The target is a MoaD/ThiS family protein from Nitrospirota.

Target sequence: MVKILIFGLALREAVEDPEVEITLENATTIRQLLEDFPHHFQGLMPFLHANELMLTINQKISTLDAPVKNGDTLKITHQGGDHHADGAMWQNP

Starting nanobody, numbered sequentially along the chain: QVQLVESGGGMVQPGGSLRLSCAASGFPIWTLLMSWVRRAPGKGPEWVSTIMFLLTRASYADSVKGRFTISRDNAKNTLYLQMNSLKPEDTALYYCARVDYRGGKPYYSHWGQGTQVTVSS

Here is the predicted structure of the unmutated complex.
Amino acid sequence: MVKILIFGLALREAVEDPEVEITLENATTIRQLLEDFPHHFQGLMPFLHANELMLTINQKISTLDAPVKNGDTLKITHQGGDHHADGAMWQNP
Amino acid sequence: QVQLVESGGGMVQPGGSLRLSCAASGFPIWTLLMSWVRRAPGKGPEWVSTIMFLLTRASYADSVKGRFTISRDNAKNTLYLQMNSLKPEDTALYYCARVDYRGGKPYYSHWGQGTQVTVSS
């Protein structure tokens, strides 16, 4: 299974469950994962399109095109949006 | 305020074409699932088509596959339904709707007044 962890007050309020476990039939990308489960992730789309999300797979900063497989942990965190979003990235372990 | 305004309906003969538009305001249409739903005279709502928010994938009811195409123009914040090879059974009031979720279940949180499509033989 893939474990998805959603951090940040605004993001957690935008979803029904901030901790999601999904078993994949095949390897996929973050982009495909988010679209395949709209009941979990649709609420995050305003933040994604505003460049306010930071994505990590197994503690590595990742993009929407990064591969995801069973056994991975995807963390989704809220980073400050405007011109200086870099401060949120180092909140990763 | 969230607002959806459908347009482009009218009368057309069987085999004809129409393009419906749905002008959205108050939210970006590319951030959630958007659907077309129709209500024929004396019938309940029937799902027609849905467009996804990232990969621009679309799904269609079996009754319209190959004849209808859903699309959107993000710059105009507008959803479209291209309807080709129209049949009398396509006669209905057509709504665009935004899809939200509660308890893991989809529902239409907002839709407009609809635009009438009449296909007469």

All structures and effects on binding described here were computed, not measured.

## Round 1: L55S

L55S, in the binder's CDR2, scored far above the starting design. The leucine had rested against R31, Q32 and E35 on a target helix, with a backbone hydrogen bond to E35. Serine kept that bond and added one from its hydroxyl to the same glutamate. Nearby, binder L54 gained a backbone hydrogen bond to target R31 and binder R57 settled against target Q32, although binder T31 lost contact with target P46. A small polar side chain probably let the loop sit more snugly on the helix. This variant became the working design.

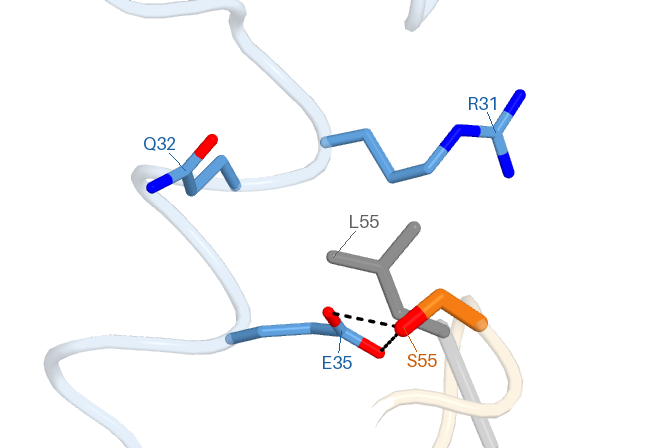
Binder L55S beside target R31, Q32 and E35, with the old side chain in gray, the new one in orange and target residues in blue. Each close-up shows one of several predicted models, with close polar atoms joined by dashes; a bond that most other predictions lack is treated as absent in the text.

## Round 2: L32Y

The CDR1 substitution L32Y scored about level with the working design and was not kept. Leucine and tyrosine both lay against target Q42, so the ring and its hydroxyl were accommodated without finding a new partner.

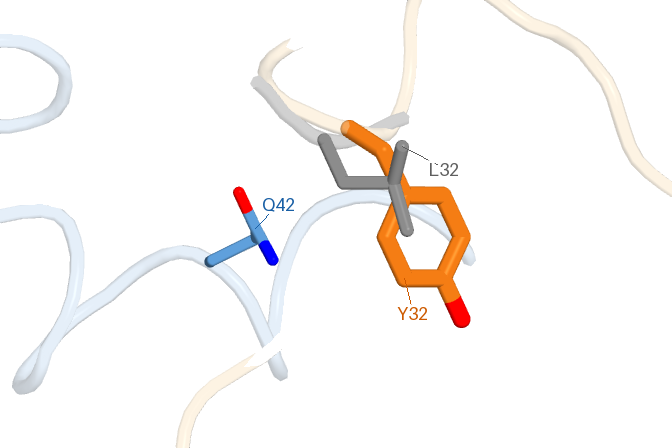
Binder L32Y next to target Q42.

## Round 3: W30K, L54V and G104T

One substitution in each CDR, W30K, L54V and G104T, gave a combination computed to be strongly unfavorable, and it was dropped. The variant could not be placed reliably on the target, leaving only the old contacts to reason from. Binder W30 had leaned on target H49, and binder G104 had made a backbone hydrogen bond to E16 in a target loop. Binder L54 had reached target R31, L34, E35, M45 and L48. The shorter valine may have underfilled that partly hydrophobic patch, or threonine may have strained a backbone suited to glycine, but the effects could not be separated.

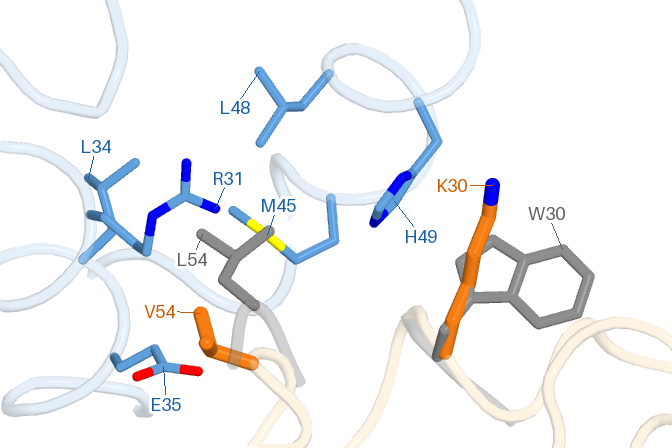
Binder L54V and W30K, laid onto the earlier design's pose, with target R31, L34, E35, M45, L48 and H49.

## Round 4: T31D and V99I

Together, T31D in CDR1 and V99I in CDR3 were computed to be favorable, and both were carried forward. Where threonine had touched only target M45, aspartate also reached P46, though it formed no salt bridge. Isoleucine preserved valine's backbone hydrogen bond to target Q42. The broader packing at binder position 31 offered a plausible explanation, but the gain belonged to the pair.

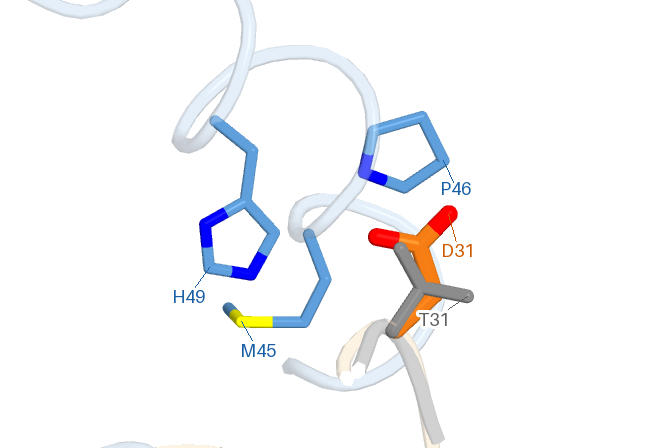
Binder T31D with target M45, P46 and H49.

## Round 5: Y101F

Y101F in CDR3 was computed to be roughly neutral, and the tyrosine stayed. Phenylalanine covered the same target residues, P38, H39 and Q42, which suggested that the aromatic ring did the work and the hydroxyl added little.

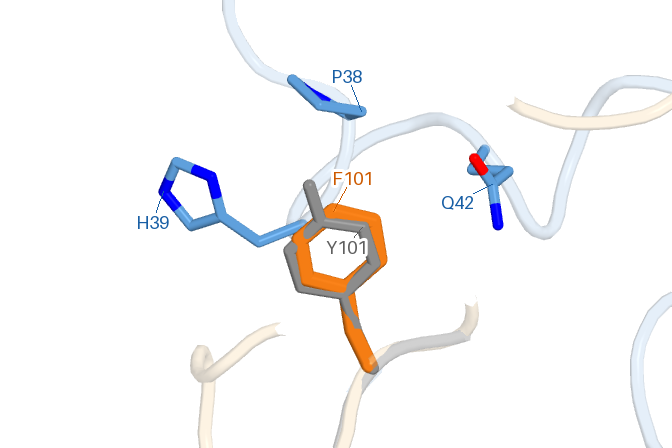
Binder Y101F with target P38, H39 and Q42, the old binder laid onto the new pose.

## Round 6: L32D and G103D

With L32D in CDR1 and G103D in CDR3, the binder scored far below the working design, and neither was kept. No dependable model of the complex emerged. Previously, binder L32 had touched target Q42, and binder G103 had formed a backbone hydrogen bond to target E16. An aspartate near that glutamate could have been repelled, while the one replacing leucine gave up a nonpolar packing surface. Either or both might have been responsible.

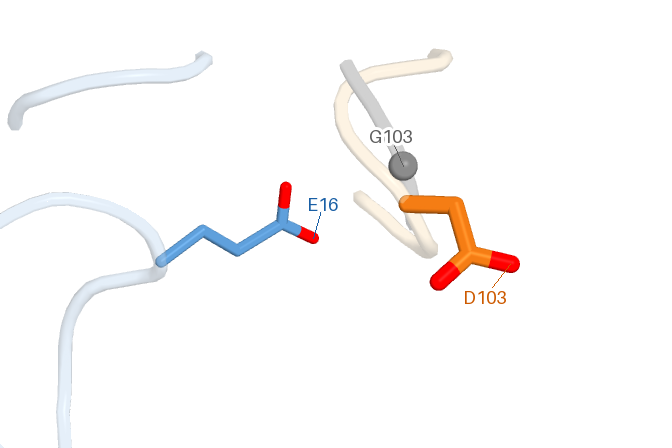
Binder G103D near target E16, laid onto the earlier design's pose.

## Round 7: L33K

L33K in CDR1 scored below the working design and was set aside. Leucine had packed against target P38 and made a backbone hydrogen bond to Q42, whereas lysine only grazed P38. Target Q42 also lost its contact with binder L32 and its backbone bond with binder I99, gaining instead a hydrogen bond to binder D100. Binder F53 drew away from target L34. A charged side chain seemed poorly suited to the nonpolar proline ring, and apparently unsettled its neighbors too.

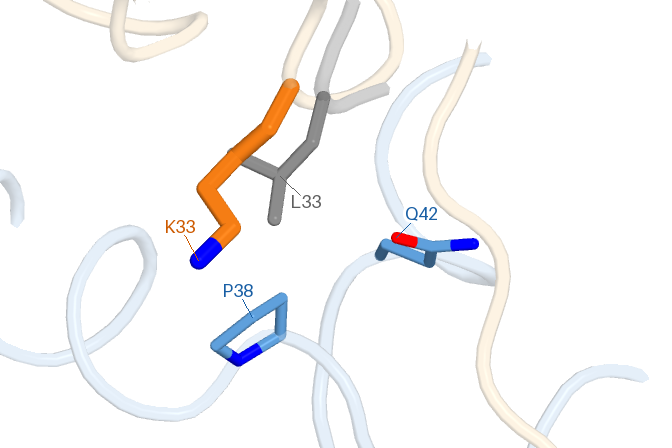
Binder L33K with target P38 and Q42.

## Round 8: S55Y

The CDR2 substitution S55Y was computed to be strongly unfavorable, so serine remained. Tyrosine retained the backbone hydrogen bond to target E35 but not the side-chain one. Binder L54 lost its backbone bond to target R31, and binder R57 its salt bridge to target E35. New contacts, from binder T56 to target R31 and E35 and from binder D31 to target H49, did not compensate. As with the original leucine, bulk here appeared to interfere with the close fit of CDR2.

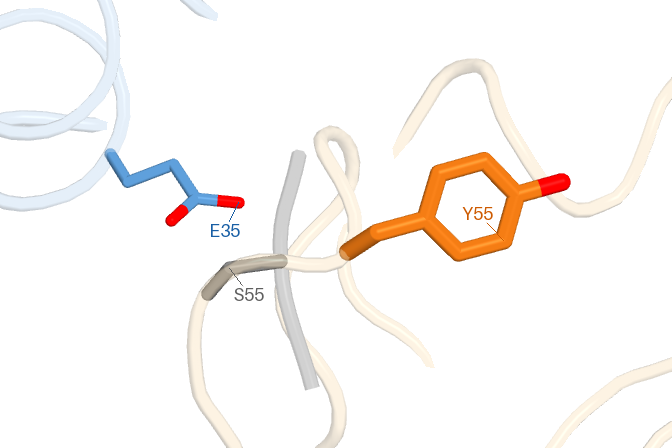
Binder S55Y beside target E35.

## Round 9: W30D, G103R and Y108F

Combining W30D in CDR1 with G103R and Y108F in CDR3 scored on a par with the working design, which stayed as it was. Aspartate kept tryptophan's packing and backbone hydrogen bond with target H49, and arginine kept glycine's backbone bond to target E16. Binder position 108 had no consistent target contact with either ring. Because backbone bonds need no particular side chain, they may explain why such large chemical changes were tolerated.

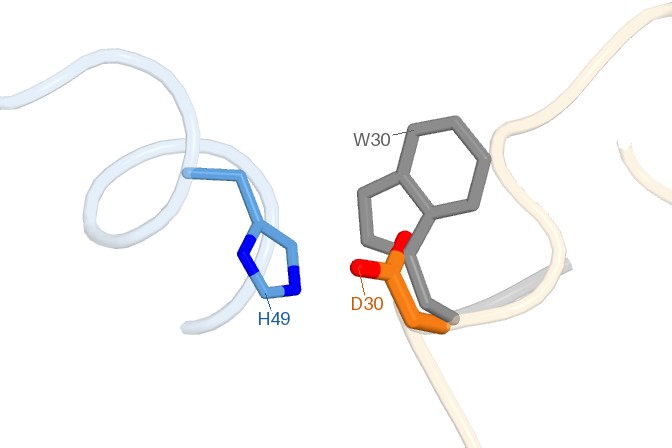
Binder W30D next to target H49.

## Round 10: W30Y, D31Y and L32Y

Three adjacent CDR1 substitutions, W30Y, D31Y and L32Y, scored above the working design and were all adopted. Binder Y30 still lay against target H49, although the backbone hydrogen bond was gone. Binder Y31 kept the contacts with target M45 and P46 and extended to H49, while binder Y32 stayed on target Q42. A broad ring spanning methionine, proline and histidine was a reasonable source of the gain, especially as L32Y alone had been neutral earlier, but no variant isolated it.

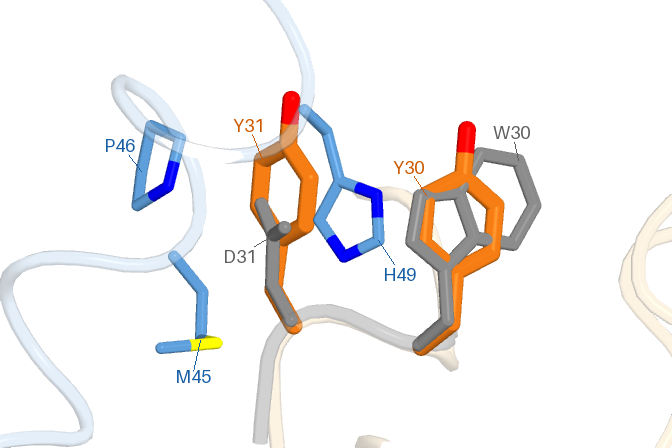
Binder D31Y and W30Y with target M45, P46 and H49.

## Round 11: S55A and R57L

The CDR2 pair S55A and R57L was computed to be highly unfavorable and was discarded. The prediction did not settle on a trustworthy binding arrangement. Alanine removed the hydroxyl that had bonded to target E35. Leucine replaced an arginine that had rested on target Q32 and formed salt bridges with E35 and D36. Stripping polar partners from this acidic patch was the likely cause, though each substitution's share was unknown.

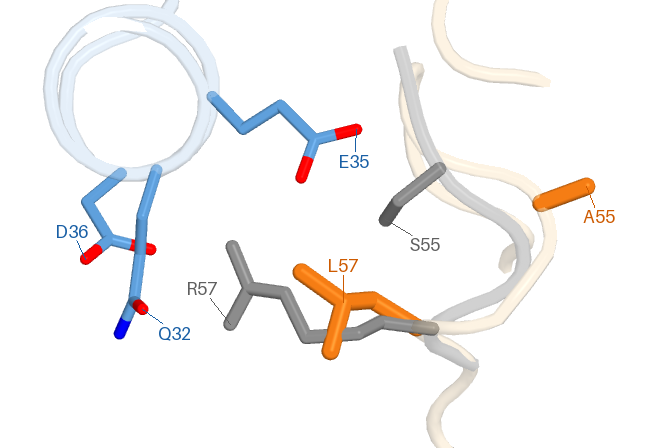
Binder R57L and S55A, laid onto the earlier design's pose, with target Q32, E35 and D36.

## Round 12: Y31V, F53V and Y101M

Y31V, F53V and Y101M, one in each CDR, together scored far below the working design and were not retained. How this variant would sit on the target remained uncertain. Binder F53 had occupied the middle of the site, among target L34, E35, P38, Q42 and M45. Binder Y31 had covered the patch around target P46, and binder Y101 the one around target H39. Removing all three rings probably cost more packing surface than the smaller side chains could restore.

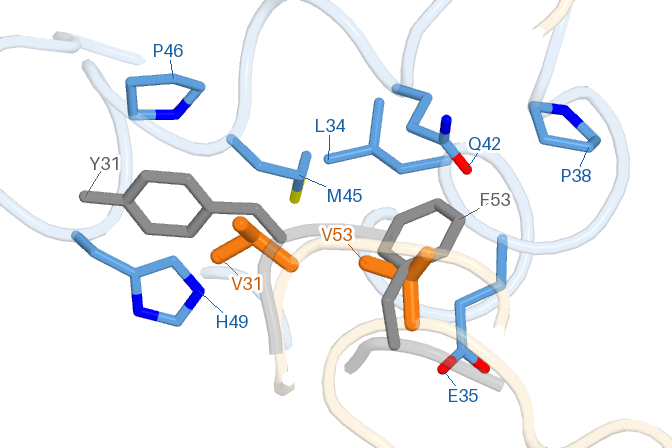
Binder F53V and Y31V, laid onto the earlier design's pose, with target L34, E35, P38, Q42, M45, P46 and H49.

## Round 13: F53Y, I99T and Y101L

F53Y in CDR2, with I99T and Y101L in CDR3, was computed to be strongly unfavorable, leaving the working design unchanged. Binder Y53 kept phenylalanine's packing partners and hydrogen-bonded to the backbone of target L34, but lost the backbone bond to target E35. Binder T99 only brushed target Q42, and binder L101 touched target P38 and H39 without reaching Q42. The backbone bond from binder G104 to target E16 also disappeared, while binder Y30 gained one to target H49. A loosened CDR3, an extra hydroxyl in a snug site, or both could have explained the drop.

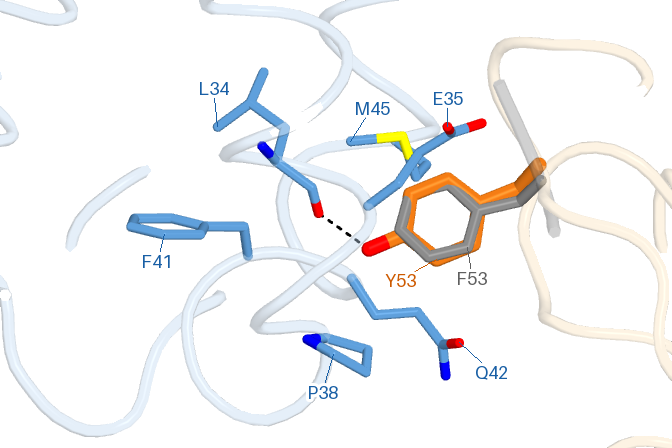
Binder F53Y among target L34, E35, P38, F41, Q42 and M45.

## Round 14: I99V

The CDR3 reversion I99V scored about the same as the working design, and isoleucine was retained. Both residues made the backbone hydrogen bond to target Q42, so the extra methyl group seemed to matter little. This hinted that T31D had counted for more in round 4, although CDR1 had since changed.

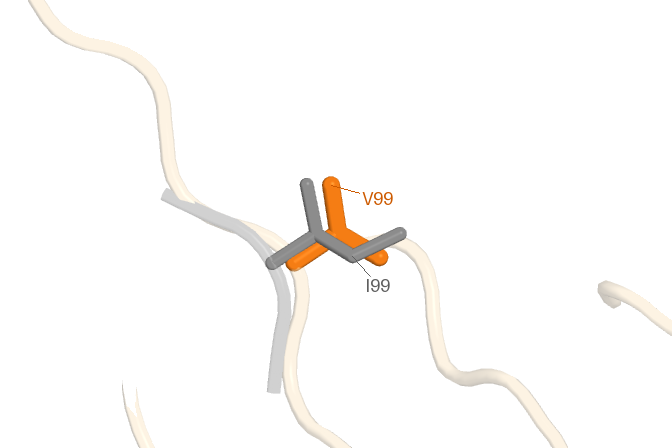
Binder I99V, with no target residue close enough to be drawn.

## Round 15: Y32Q, M52R and R57K

A variant carrying Y32Q in CDR1 and M52R and R57K in CDR2 scored far below the working design and was rejected. Binder R52 kept methionine's contact with target E35 and added a salt bridge to D36. Binder K57, however, lost arginine's salt bridges and merely skimmed target Q32, E35 and D36. Lysine may have lacked the reach and forked head needed to span both acids.

CDR1 also shifted, so the loss could not be assigned to one substitution. Binder Q32 hardly met target Q42, and binder L33 lost its backbone bond there. Binder Y30 left target H49 to hydrogen-bond with target R31, binder P28 moved against H49, and binder Y31 exchanged target P46 for L48.

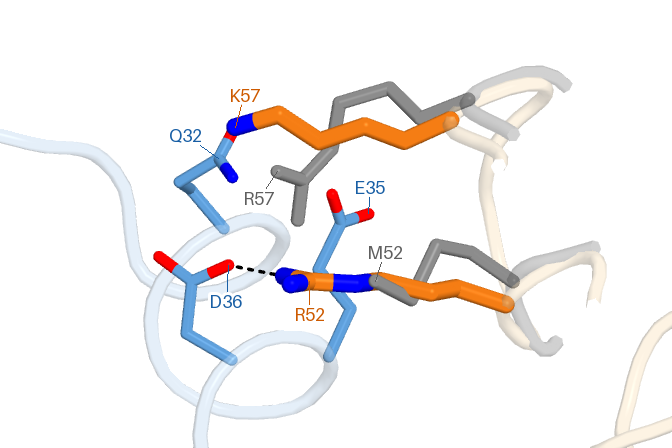
Binder R57K and M52R with target Q32, E35 and D36.

## Round 16: Y30E

On its own, Y30E in CDR1 was computed to be highly unfavorable, and tyrosine was kept. The ring had rested on target H49, and with glutamate no convincing complex was predicted. Neither negative charge nor loss of the ring was a sufficient explanation, since aspartate had been tolerated here in round 9, among different neighbors. The contacts did not account for the difference.

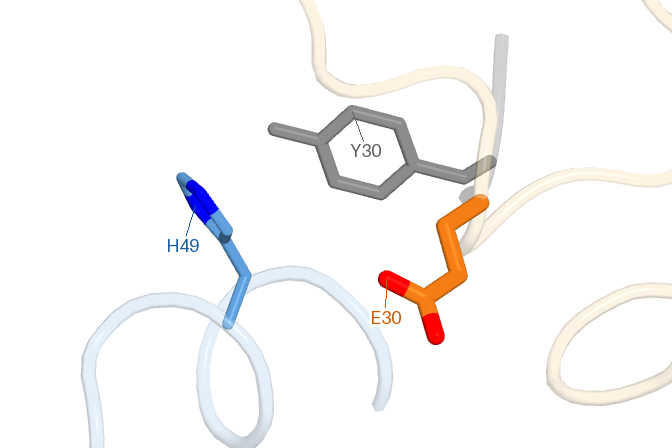
Binder Y30E beside target H49.

## The final design

The best design overall came from round 10 and scored far above the start, with a confidently predicted interface. It differed from the starting nanobody by W30Y, T31Y, L32Y, L55S and V99I.

Final sequence: QVQLVESGGGMVQPGGSLRLSCAASGFPIYYYLMSWVRRAPGKGPEWVSTIMFLSTRASYADSVKGRFTISRDNAKNTLYLQMNSLKPEDTALYYCARIDYRGGKPYYSHWGQGTQVTVSS

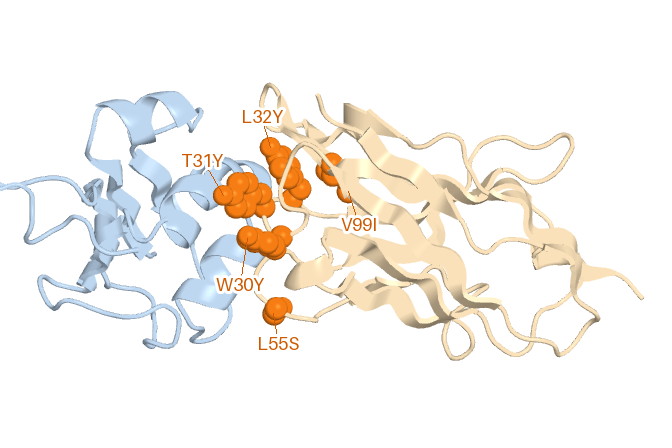
The whole final complex, with the target in pale blue, the binder in pale orange and side chains that differ from the start as orange spheres.

## What the predictions favored

The predictions favored a CDR2 fitted closely to the target helix bearing E35 and D36. The clearest preference was for a small hydrogen-bond donor, serine, at binder position 55. Alongside it, binder R57 paired with both acids, and hydrophobic F53 and L54 covered target L34 and M45, though these three binder residues were only changed in combinations.

Around target P38 and Q42, the models favored nonpolar leucine at binder position 33, and accepted tyrosine or phenylalanine at 101 and valine or isoleucine at 99. Tyrosines at binder positions 30 to 32 were favored as a group along target Q42, M45, P46 and H49, while binder G103 and G104 held target E16 through backbone bonds.

The single changes to avoid, by these predictions, were bulk at binder position 55, lysine at 33 and glutamate at 30. Less certainly, the combined variants argued against replacing binder R57, shrinking the central hydrophobic and aromatic side chains, or placing an acid near target E16.